Notes on a nanobody against rubredoxin: what each mutation did at the cysteine loop

The most distinctive residue at this site is a cysteine. The target is rubredoxin from Hyphomicrobiales, and rubredoxins are small proteins that hold an iron atom with cysteine side chains. The binder is a nanobody, and its loops sat on that cysteine and its neighbors. Structures and outcomes alike were computed, not measured: each mutation was judged by how a structure prediction model rated the interface.

Target sequence: MLLVTDTRRGLLALLAAALGVVALRRQARADEPSRDCPTRDCGWVYDPAIGDPDHGVPPGVAFADLPDDWACPNCGRIKDLW
Starting binder sequence: QVQLVESGGGLVQAGGSLRLSCAASGSTIRILNAGWYRQAPGKQREVVATSDHRGITTYADSVKGRFTISRDNDKNTVDLQMNNLKPEDTADYYCRALILEGNGDVNIYWGQGTQVTVSS

Predicted structure:
């Protein structure tokens, strides 16, 4: 047993650092730029911080990571034509 | 020039049926998404039924089980079969399509609308 209090403090610091790294990565993905739908008069915006939950895309998914068959929920423009 | 032309609207008794048809004119076009929308007087336009690029359909809750959207990609038509019509289905019905054109452009088109009146 390395030492009770110092070991617990070190373990908690490691866990906090790991949680901080995970939080930074999630925040960076949530801060990725929004993409406007290129269809004229559509006006829909893919915001990674929101995702597209009604179509199975949770918050935190970058546009590049959208499913290949994903399409704009407003106009239906397929991902490959963005 | 791409145009959407609707037909099939009219006056029908409650419980009756109508079939709306929407024809997309133009050569070398692909319908990516299509739908039927409706607008009753004094209300906002609402989605009735859609058919996406994979052919997956959605329906407004108020029309599920009564209305059926179908499309024919060879004829470039989008139809709405409306059964068991109710007075609250009275509205102007509009075809909307997202179309990939031969020059690579992708645009939304709307039809002119066709009136459906359901009398009690």
């Amino acid at each position: 047993m390395l030492l009770v209090t110092d070991t617990r403090r070190g373990l908690l610091a490691l866990l906090a650092a790991a949680l901080g790294v995970v939080a930074l990565r999630r925040q960076a993905r949530a801060d990725e730029p929004s993409r406007d739908c290129p269809t004229r008069d559509c006006g829909w915006v893919y915001d990674p911080a929101i995702g597209d939950p009604d179509h199975g895309v949770p918050p935190g998914v970058a546009f590049a990571d959208l499913p290949d068959d994903w399409a704009c929920p407003n106009c239906g423009r397929i991902k490959d034509l963005w | 020039q791409v145009q959407l032309v609707e037909s099939g609207g009219g006056l029908v008794q409650a419980g009756g049926s109508l079939r709306l048809s929407c024809a997309a004119s133009g050569s070398t076009i692909r319908i990516l998404n299509a739908g039927w929308y409706r607008q009753a007087p004094g209300k906002q336009r609402e989605v009735v039924a859609t058919s996406d690029h994979r052919g997956i359909t959605t329906y407004a809750d108020s029309v599920k089980g009564r209305f059926t959207i179908s499309r024919d990609n060879d004829k470039n038509t989008v139809d709405l079969q409306m059964n068991n019509l109710k007075p609250e289905d009275t509205a102007d019905y509009y075809c909307r399509a997202l179309i990939l054109e031969g020059n690579g452009d992708v645009n939304i088109y709307w039809g002119q609308g066709t009136q459906v009146t359901v009398s009690s």

Numbering runs sequentially along each chain as shown, so it won't match the usual antibody schemes. The cysteine in question is the target's C75, in a loop that runs N74, C75, G76, R77, I78. In the starting model, the binder's N33 (CDR1), L98 and I108 (both CDR3) packed against C75. R96 (CDR3) hydrogen-bonded through its side chain to the backbone of the target's N74. On the CDR2 side, H53 and R54 both engaged the target's D69, and V106 (CDR3) lay against the target's R77. "The parent" below always means the best design so far, and each round started from it.

1. R96I: with this mutation in the binder, the complex was predicted to form less readily than the parent's. R96 sits in CDR3, where its side chain hydrogen-bonded to the backbone of the target's N74. Isoleucine has no polar group to replace that bond, which probably explains the drop, and the model could not place the new side chain reliably. The parent stayed as it was.

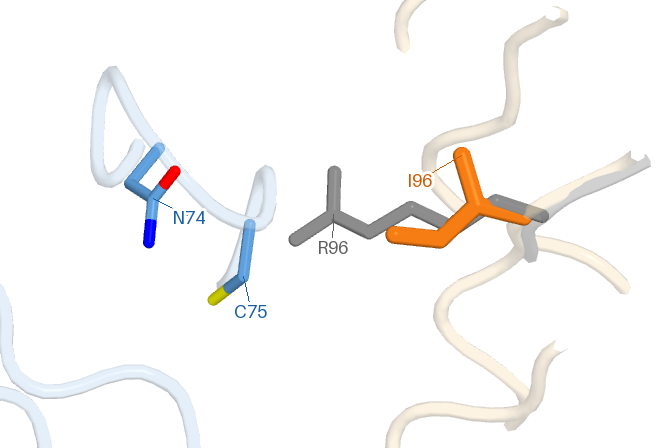
Close-up of R96I laid onto the earlier design's pose, with the old side chain in gray, the new one in orange and the target's N74 and C75 in blue. In every panel, a dashed line is a polar contact in that particular model; only those that persist from model to model count as bonds in the text.

2. Entry note for R54L: this variant was predicted to bind the target about as tightly as the parent. R54, in CDR2, packed on the target's D69 and formed a salt bridge with it. Leucine gave up the charge pairing but kept the packing on D69. My inference is that the salt bridge was adding little to the predicted affinity. With no gain to carry forward, the parent kept its arginine.

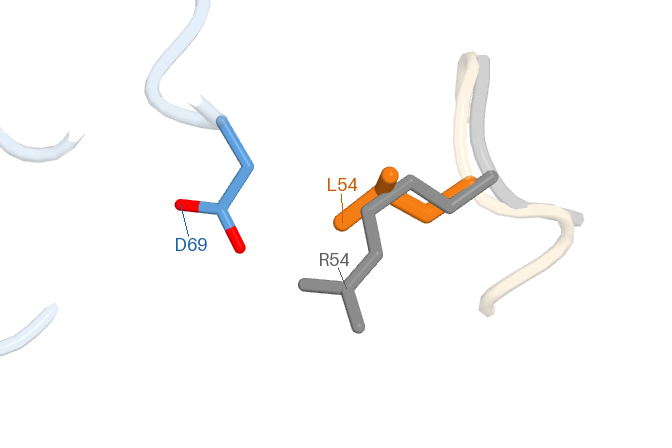
Close-up of R54L, with the target's D69 drawn.

3. L98I seemed to diminish affinity, going by the prediction. The binder's L98 is a CDR3 residue that packed on the target's C75, G76 and R77. Isoleucine is just as greasy and the same size, but it branches closer to the backbone, and the model no longer gave the side chain a dependable position. That suggests the spot is sensitive to shape as well as to greasiness. The parent was unchanged.

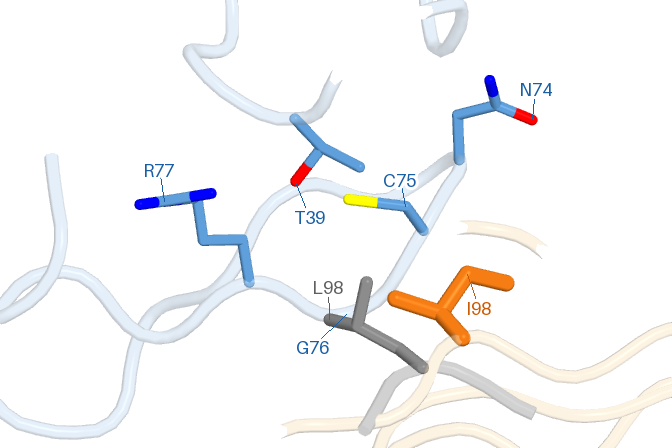
Close-up of L98I, with the target's T39, N74, C75, G76 and R77 drawn.

4. H53R: with this mutation, the complex was predicted to form far less readily than the parent's. The binder's H53, in CDR2, did two jobs: its side chain hydrogen-bonded to the backbone of the target's D69, and it packed on the target's I78. Arginine can also hydrogen-bond, but it is longer, more flexible and always charged, so it was probably a poor match for a spot that includes packing on a greasy isoleucine. Its position could not be modelled with confidence. Histidine stayed in the parent.

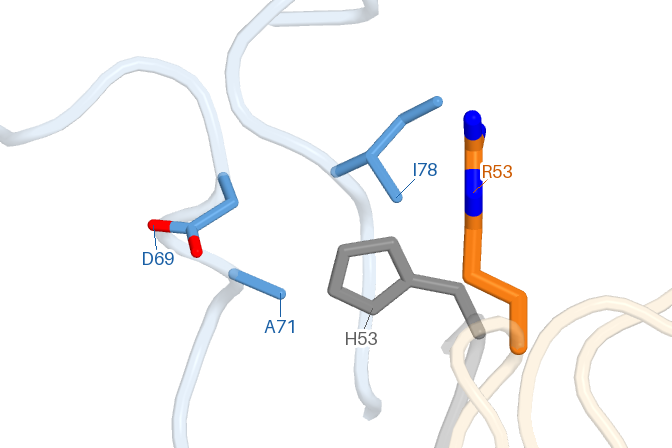
Close-up of H53R laid onto the earlier design's pose, with the target's D69, A71 and I78 drawn.

5. Entry note for R54T: this variant was predicted to bind about as tightly as the parent. It's the same CDR2 position as in round 2, but threonine is shorter than leucine and made only marginal contact with the target's D69. Both the salt bridge and most of the packing went, and the prediction hardly moved. The likely reading is that this edge of the interface tolerates change. The parent still carried R54.

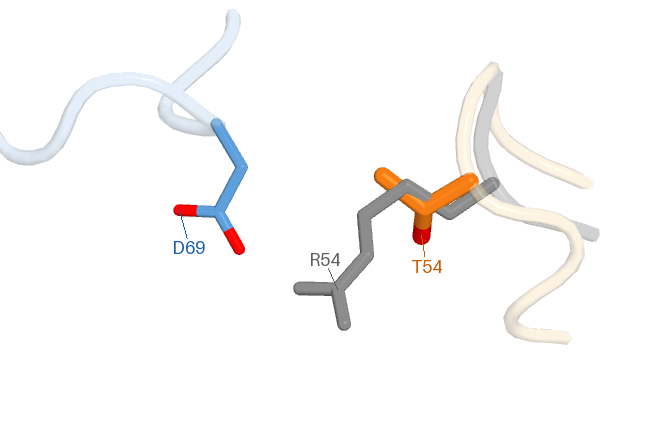
Close-up of R54T, with the target's D69 drawn.

6. H53Y/L98I, made together, seemed to diminish affinity in the prediction. In the parent, H53 bonded to the backbone of the target's D69 and packed on I78, while L98 packed on C75, G76 and R77. Neither replacement side chain was placed reliably. L98I had already been predicted to weaken the binder by itself in round 3, so this pair can't tell us how much harm, if any, the tyrosine did. Neither mutation was kept.

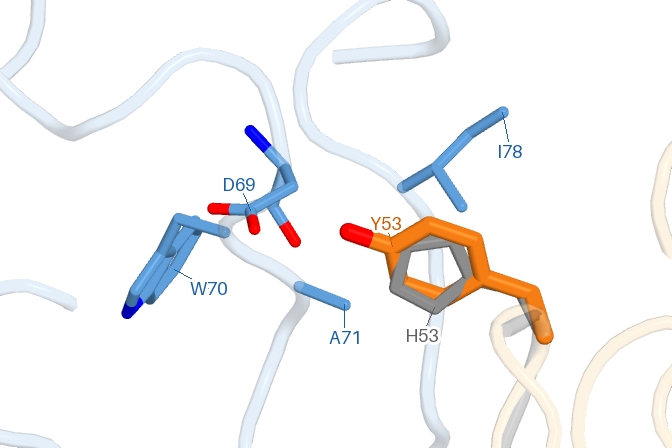
Close-up of H53Y laid onto the earlier design's pose, with the target's D69, W70, A71 and I78 drawn.

7. R96W: with this mutation, the complex was predicted to form far less readily than the parent's. The arginine's side chain had been bonded to the backbone of the target's N74. Tryptophan is big, flat and mostly greasy, and the model found no trustworthy place for it. Its bulk was probably hard to fit where a slimmer polar chain had been. R96 remained in the parent.

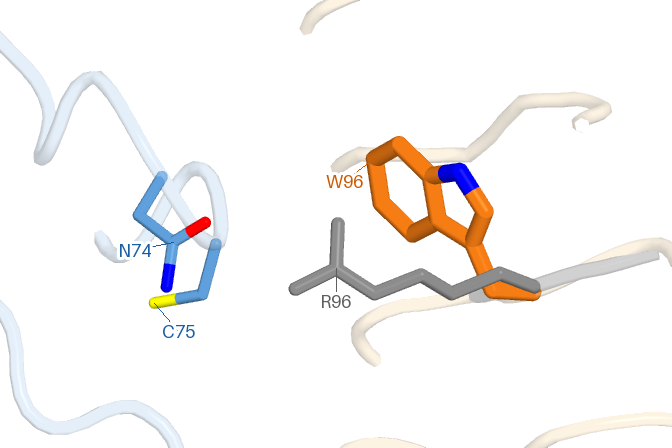
Close-up of R96W laid onto the earlier design's pose, with the target's N74 and C75 drawn.

8. Entry note for L98M: this variant was predicted to bind the target less tightly than the parent. Methionine is nonpolar like leucine, but it is unbranched and more flexible. The parent's L98 had settled against the target's C75, G76 and R77, and the methionine had no well-defined position there. As with isoleucine, greasiness alone apparently wasn't enough. The leucine stayed.

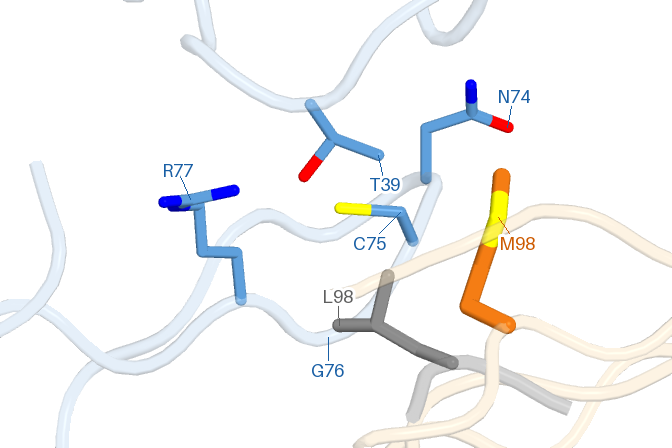
Close-up of L98M, with the target's T39, N74, C75, G76 and R77 drawn.

9. R96L/L98Q, a double mutation in CDR3, seemed to diminish affinity by a wide margin in the prediction. It removed the arginine that bonded to the backbone of the target's N74 and put a polar amide where leucine had packed on C75, G76 and R77. Neither new side chain could be positioned with confidence. Polarity was in effect swapped at both places, which plausibly suited neither, but the pair doesn't show which change cost more. The parent was left alone.

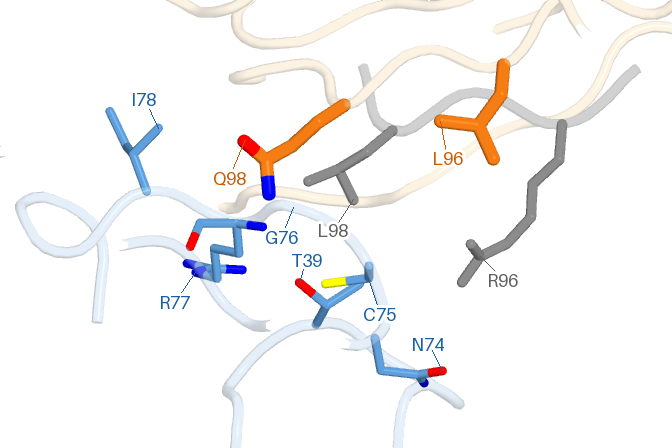
Close-up of R96L and L98Q, with the target's T39, N74, C75, G76, R77 and I78 drawn.

10. R96V: with this mutation, the complex was predicted to form less readily than the parent's. Valine is small and nonpolar, so it can't make the side-chain hydrogen bond that R96 made to the backbone of the target's N74. That loss is the likeliest reason, in line with what isoleucine did at this position. The model was also unsure where the valine belonged. The arginine was retained.

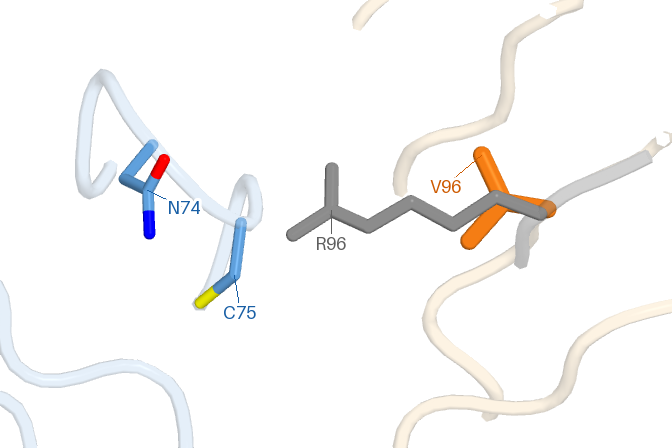
Close-up of R96V, with the target's N74 and C75 drawn.

11. Entry note for R96K: this variant was predicted to bind the target less tightly than the parent. Lysine is the closest swap available, since it keeps the positive charge and can still hydrogen-bond. Even so, it wasn't given a reliable position near the target's N74. So charge alone doesn't seem to be what matters here; arginine's larger, flatter end group was probably the better fit. R96 stayed in the parent.

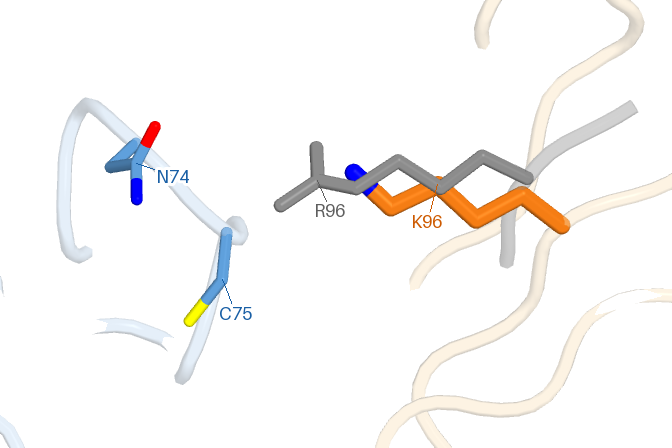
Close-up of R96K, with the target's N74 and C75 drawn.

12. H53L seemed to diminish affinity in the prediction. This was a single mutation in CDR2, so it reads more clearly than the tyrosine pair did. Leucine could in principle pack on the target's I78, but it can't hydrogen-bond to the backbone of D69 as the histidine's side chain did. Losing that bond is the probable cost, though the leucine's own position was uncertain. The parent kept H53.

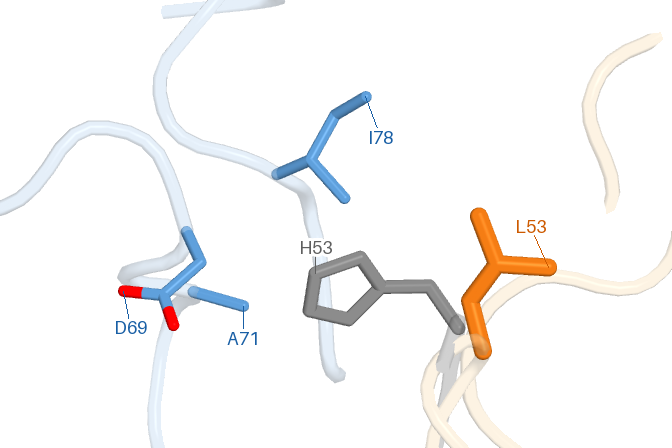
Close-up of H53L, with the target's D69, A71 and I78 drawn.

13. V106P: with this mutation, the complex was predicted to form more readily than the parent's. V106 is in CDR3 and had packed on the target's R77. Proline kept that contact and added packing on the target's L81, while the neighboring binder residue D105 picked up a salt bridge with R77. Proline is rigid, so it may have held this stretch of loop in a more useful shape. V106P was carried forward, and the parent from here on had P106.

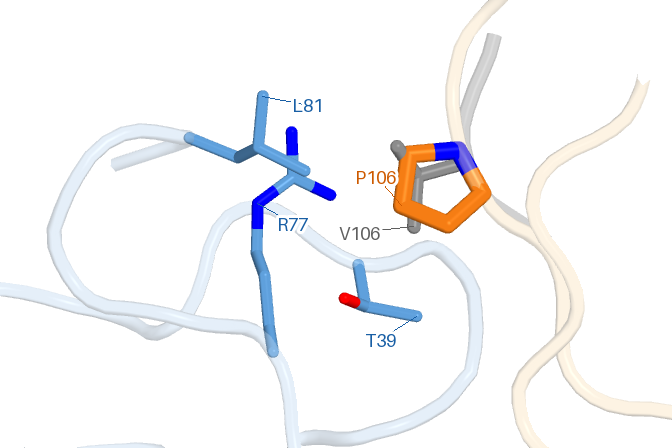
Close-up of V106P, with the target's T39, R77 and L81 drawn.

14. Entry note for N33L: this variant was predicted to bind the target more tightly than the parent. N33 is in CDR1 and packed on the target's C75 and G76. Leucine touched the same two residues, so the list of contacts doesn't explain the gain by itself. A plausible reason is that a greasy side chain suits this packing better than asparagine's polar amide. The new parent carried L33 along with P106.

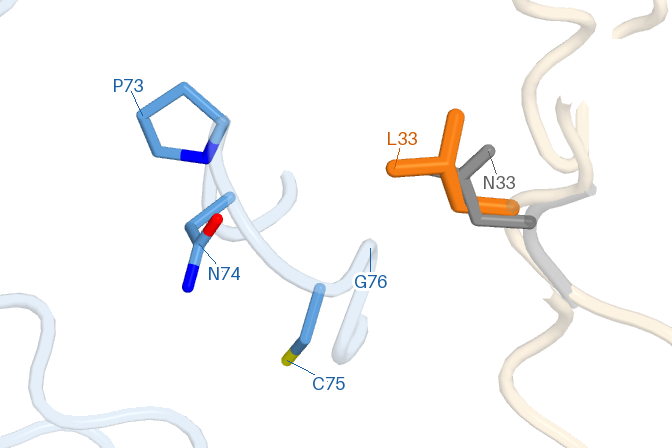
Close-up of N33L, with the target's P73, N74, C75 and G76 drawn.

15. L33P seemed to diminish affinity severely in the prediction. It changed the CDR1 leucine that had just come in, which packed on the target's C75 and G76. Proline is nonpolar too, but it is smaller and its ring restrains the backbone. The model had no dependable position for it, so rigidity was probably the problem at this point in the loop. L33 stayed.

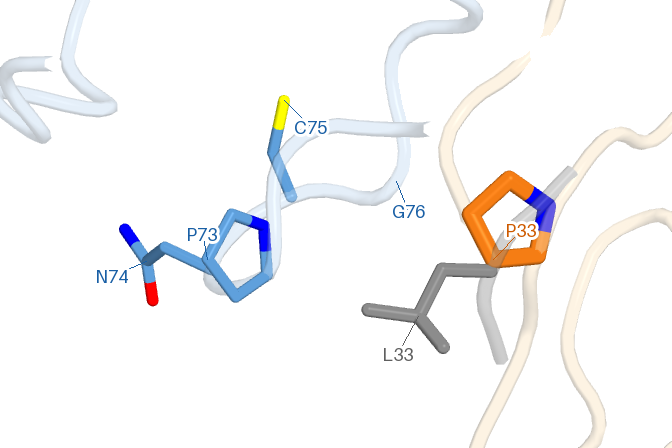
Close-up of L33P, with the target's P73, N74, C75 and G76 drawn.

16. L32F/D105E: with these two mutations together, the complex was predicted to form more readily than the parent's. L32, in CDR1, had only grazed the target's G76, I78 and L81, whereas F32 packed properly on I78 and L81. In CDR3, E105 kept the salt bridge that D105 had made with the target's R77. P106 lost its contact with L81. The larger aromatic ring probably helped, but the two changes weren't separated, so the credit is shared. Both went into the new parent.

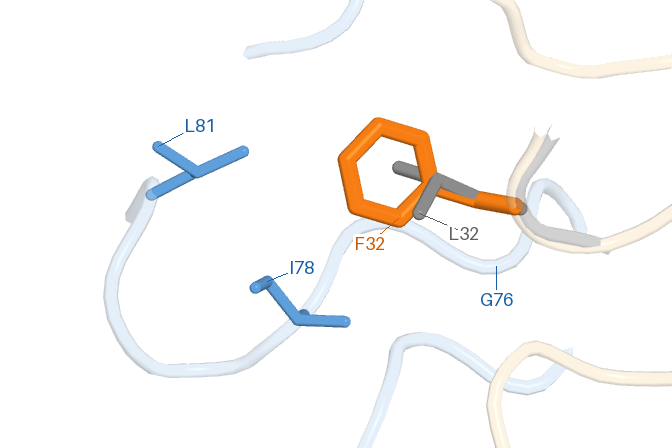
Close-up of L32F, with the target's G76, I78 and L81 drawn.

17. Entry note for F32L/N107S: this variant was predicted to bind the target less tightly than the parent. The first mutation took CDR1 back to leucine, which again only grazed G76, I78 and L81 on the target. The second replaced N107 in CDR3, which had been in slight contact with the target's R40, with a serine that made no steady contact. P106 regained its packing on L81, but that didn't make up the difference. Less packing from the smaller leucine is a likely factor, though the serine may have contributed. The parent kept F32 and N107.

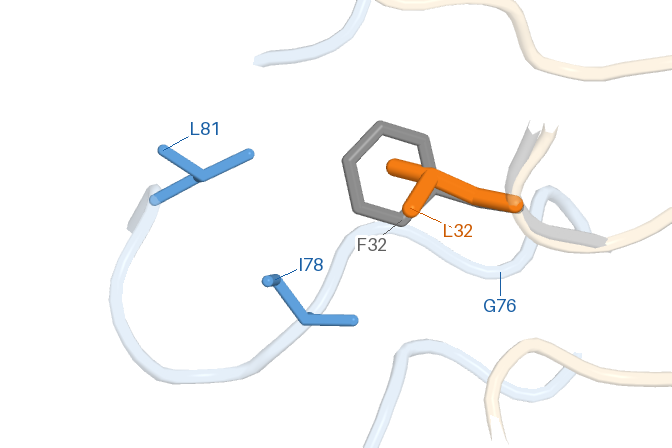
Close-up of F32L, with the target's G76, I78 and L81 drawn.

18. N107D seemed to leave affinity intact in the prediction. The CDR3 asparagine had made only slight contact with the target's R40, and the aspartate formed a salt bridge with it. On paper that is an improvement, yet the outcome was about level with the parent. The contacts don't explain why the new charge pair brought no gain. N107 stayed in the parent.

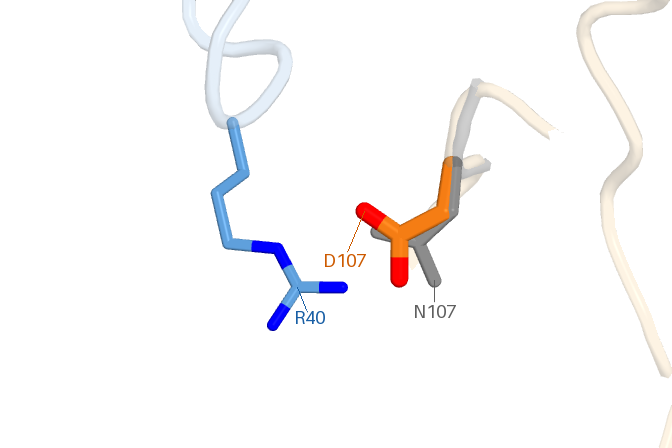
Close-up of N107D, with the target's R40 drawn.

19. L98N: with this mutation, the complex was predicted to form far less readily than the parent's. L98 was still packing on the target's C75, G76 and R77. Asparagine is shorter and polar, and the model couldn't place it with any confidence. A polar amide was probably a poor trade for a greasy side chain in this packed spot. The parent was kept.

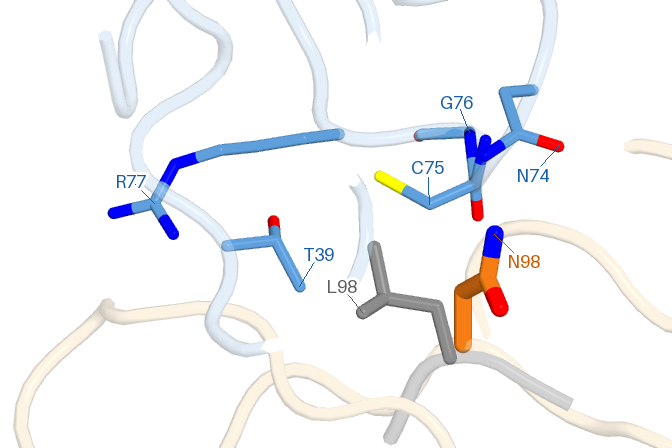
Close-up of L98N laid onto the earlier design's pose, with the target's T39, N74, C75, G76 and R77 drawn.

The best design overall was therefore the parent from round 16, which differed from the starting binder by L32F, N33L, D105E and V106P. It was predicted to bind far better than the start, though the modelled interface was only moderately confident, and whether it really binds is unknown.

Final binder sequence: QVQLVESGGGLVQAGGSLRLSCAASGSTIRIFLAGWYRQAPGKQREVVATSDHRGITTYADSVKGRFTISRDNDKNTVDLQMNNLKPEDTADYYCRALILEGNGEPNIYWGQGTQVTVSS

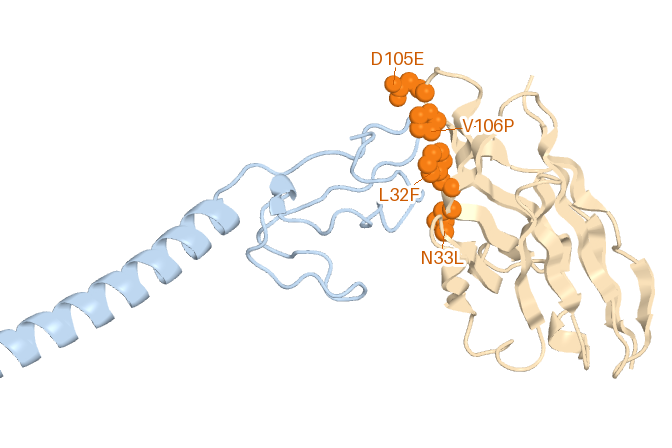
The whole final complex, with the target in pale blue, the binder in pale orange and the side chains that differ from the start as orange spheres.

So what does this rubredoxin site want from a binder? The predictions favor a greasy center with a few well-placed polar contacts around it. Against the target's C75 and G76, they favor leucine at binder positions 98 and 33. At 98, isoleucine and methionine were both predicted to be worse and asparagine far worse, so match the shape as well as the greasiness and avoid polar amides. At 33, leucine was favored over asparagine, and proline should be avoided. I108 also packed on the target's T39, C42 and C75 in the final model, but it was never varied, so its importance is untested.

Two polar positions look demanding. Position 96 favors arginine, bonded to the backbone of N74; no substitute held up, including lysine. Position 53 favors histidine, which both bonds to the backbone of D69 and packs on I78. Arginine and leucine each fell short there, while tyrosine was only seen alongside a harmful partner.

Around the target's R77, I78 and L81, proline at 106 was favored over valine. Phenylalanine at 32 looks helpful against I78 and L81, but it was always changed together with another residue, so treat that as likely, not settled. The same caution applies to glutamate over aspartate at 105, though either can pair with R77.

Finally, don't count on extra salt bridges at the edges. Losing the one between R54 and the target's D69 cost little or nothing in the predictions, and gaining one between D107 and the target's R40 brought no clear benefit. The predictions favor protecting the packed center and the two exacting polar contacts first.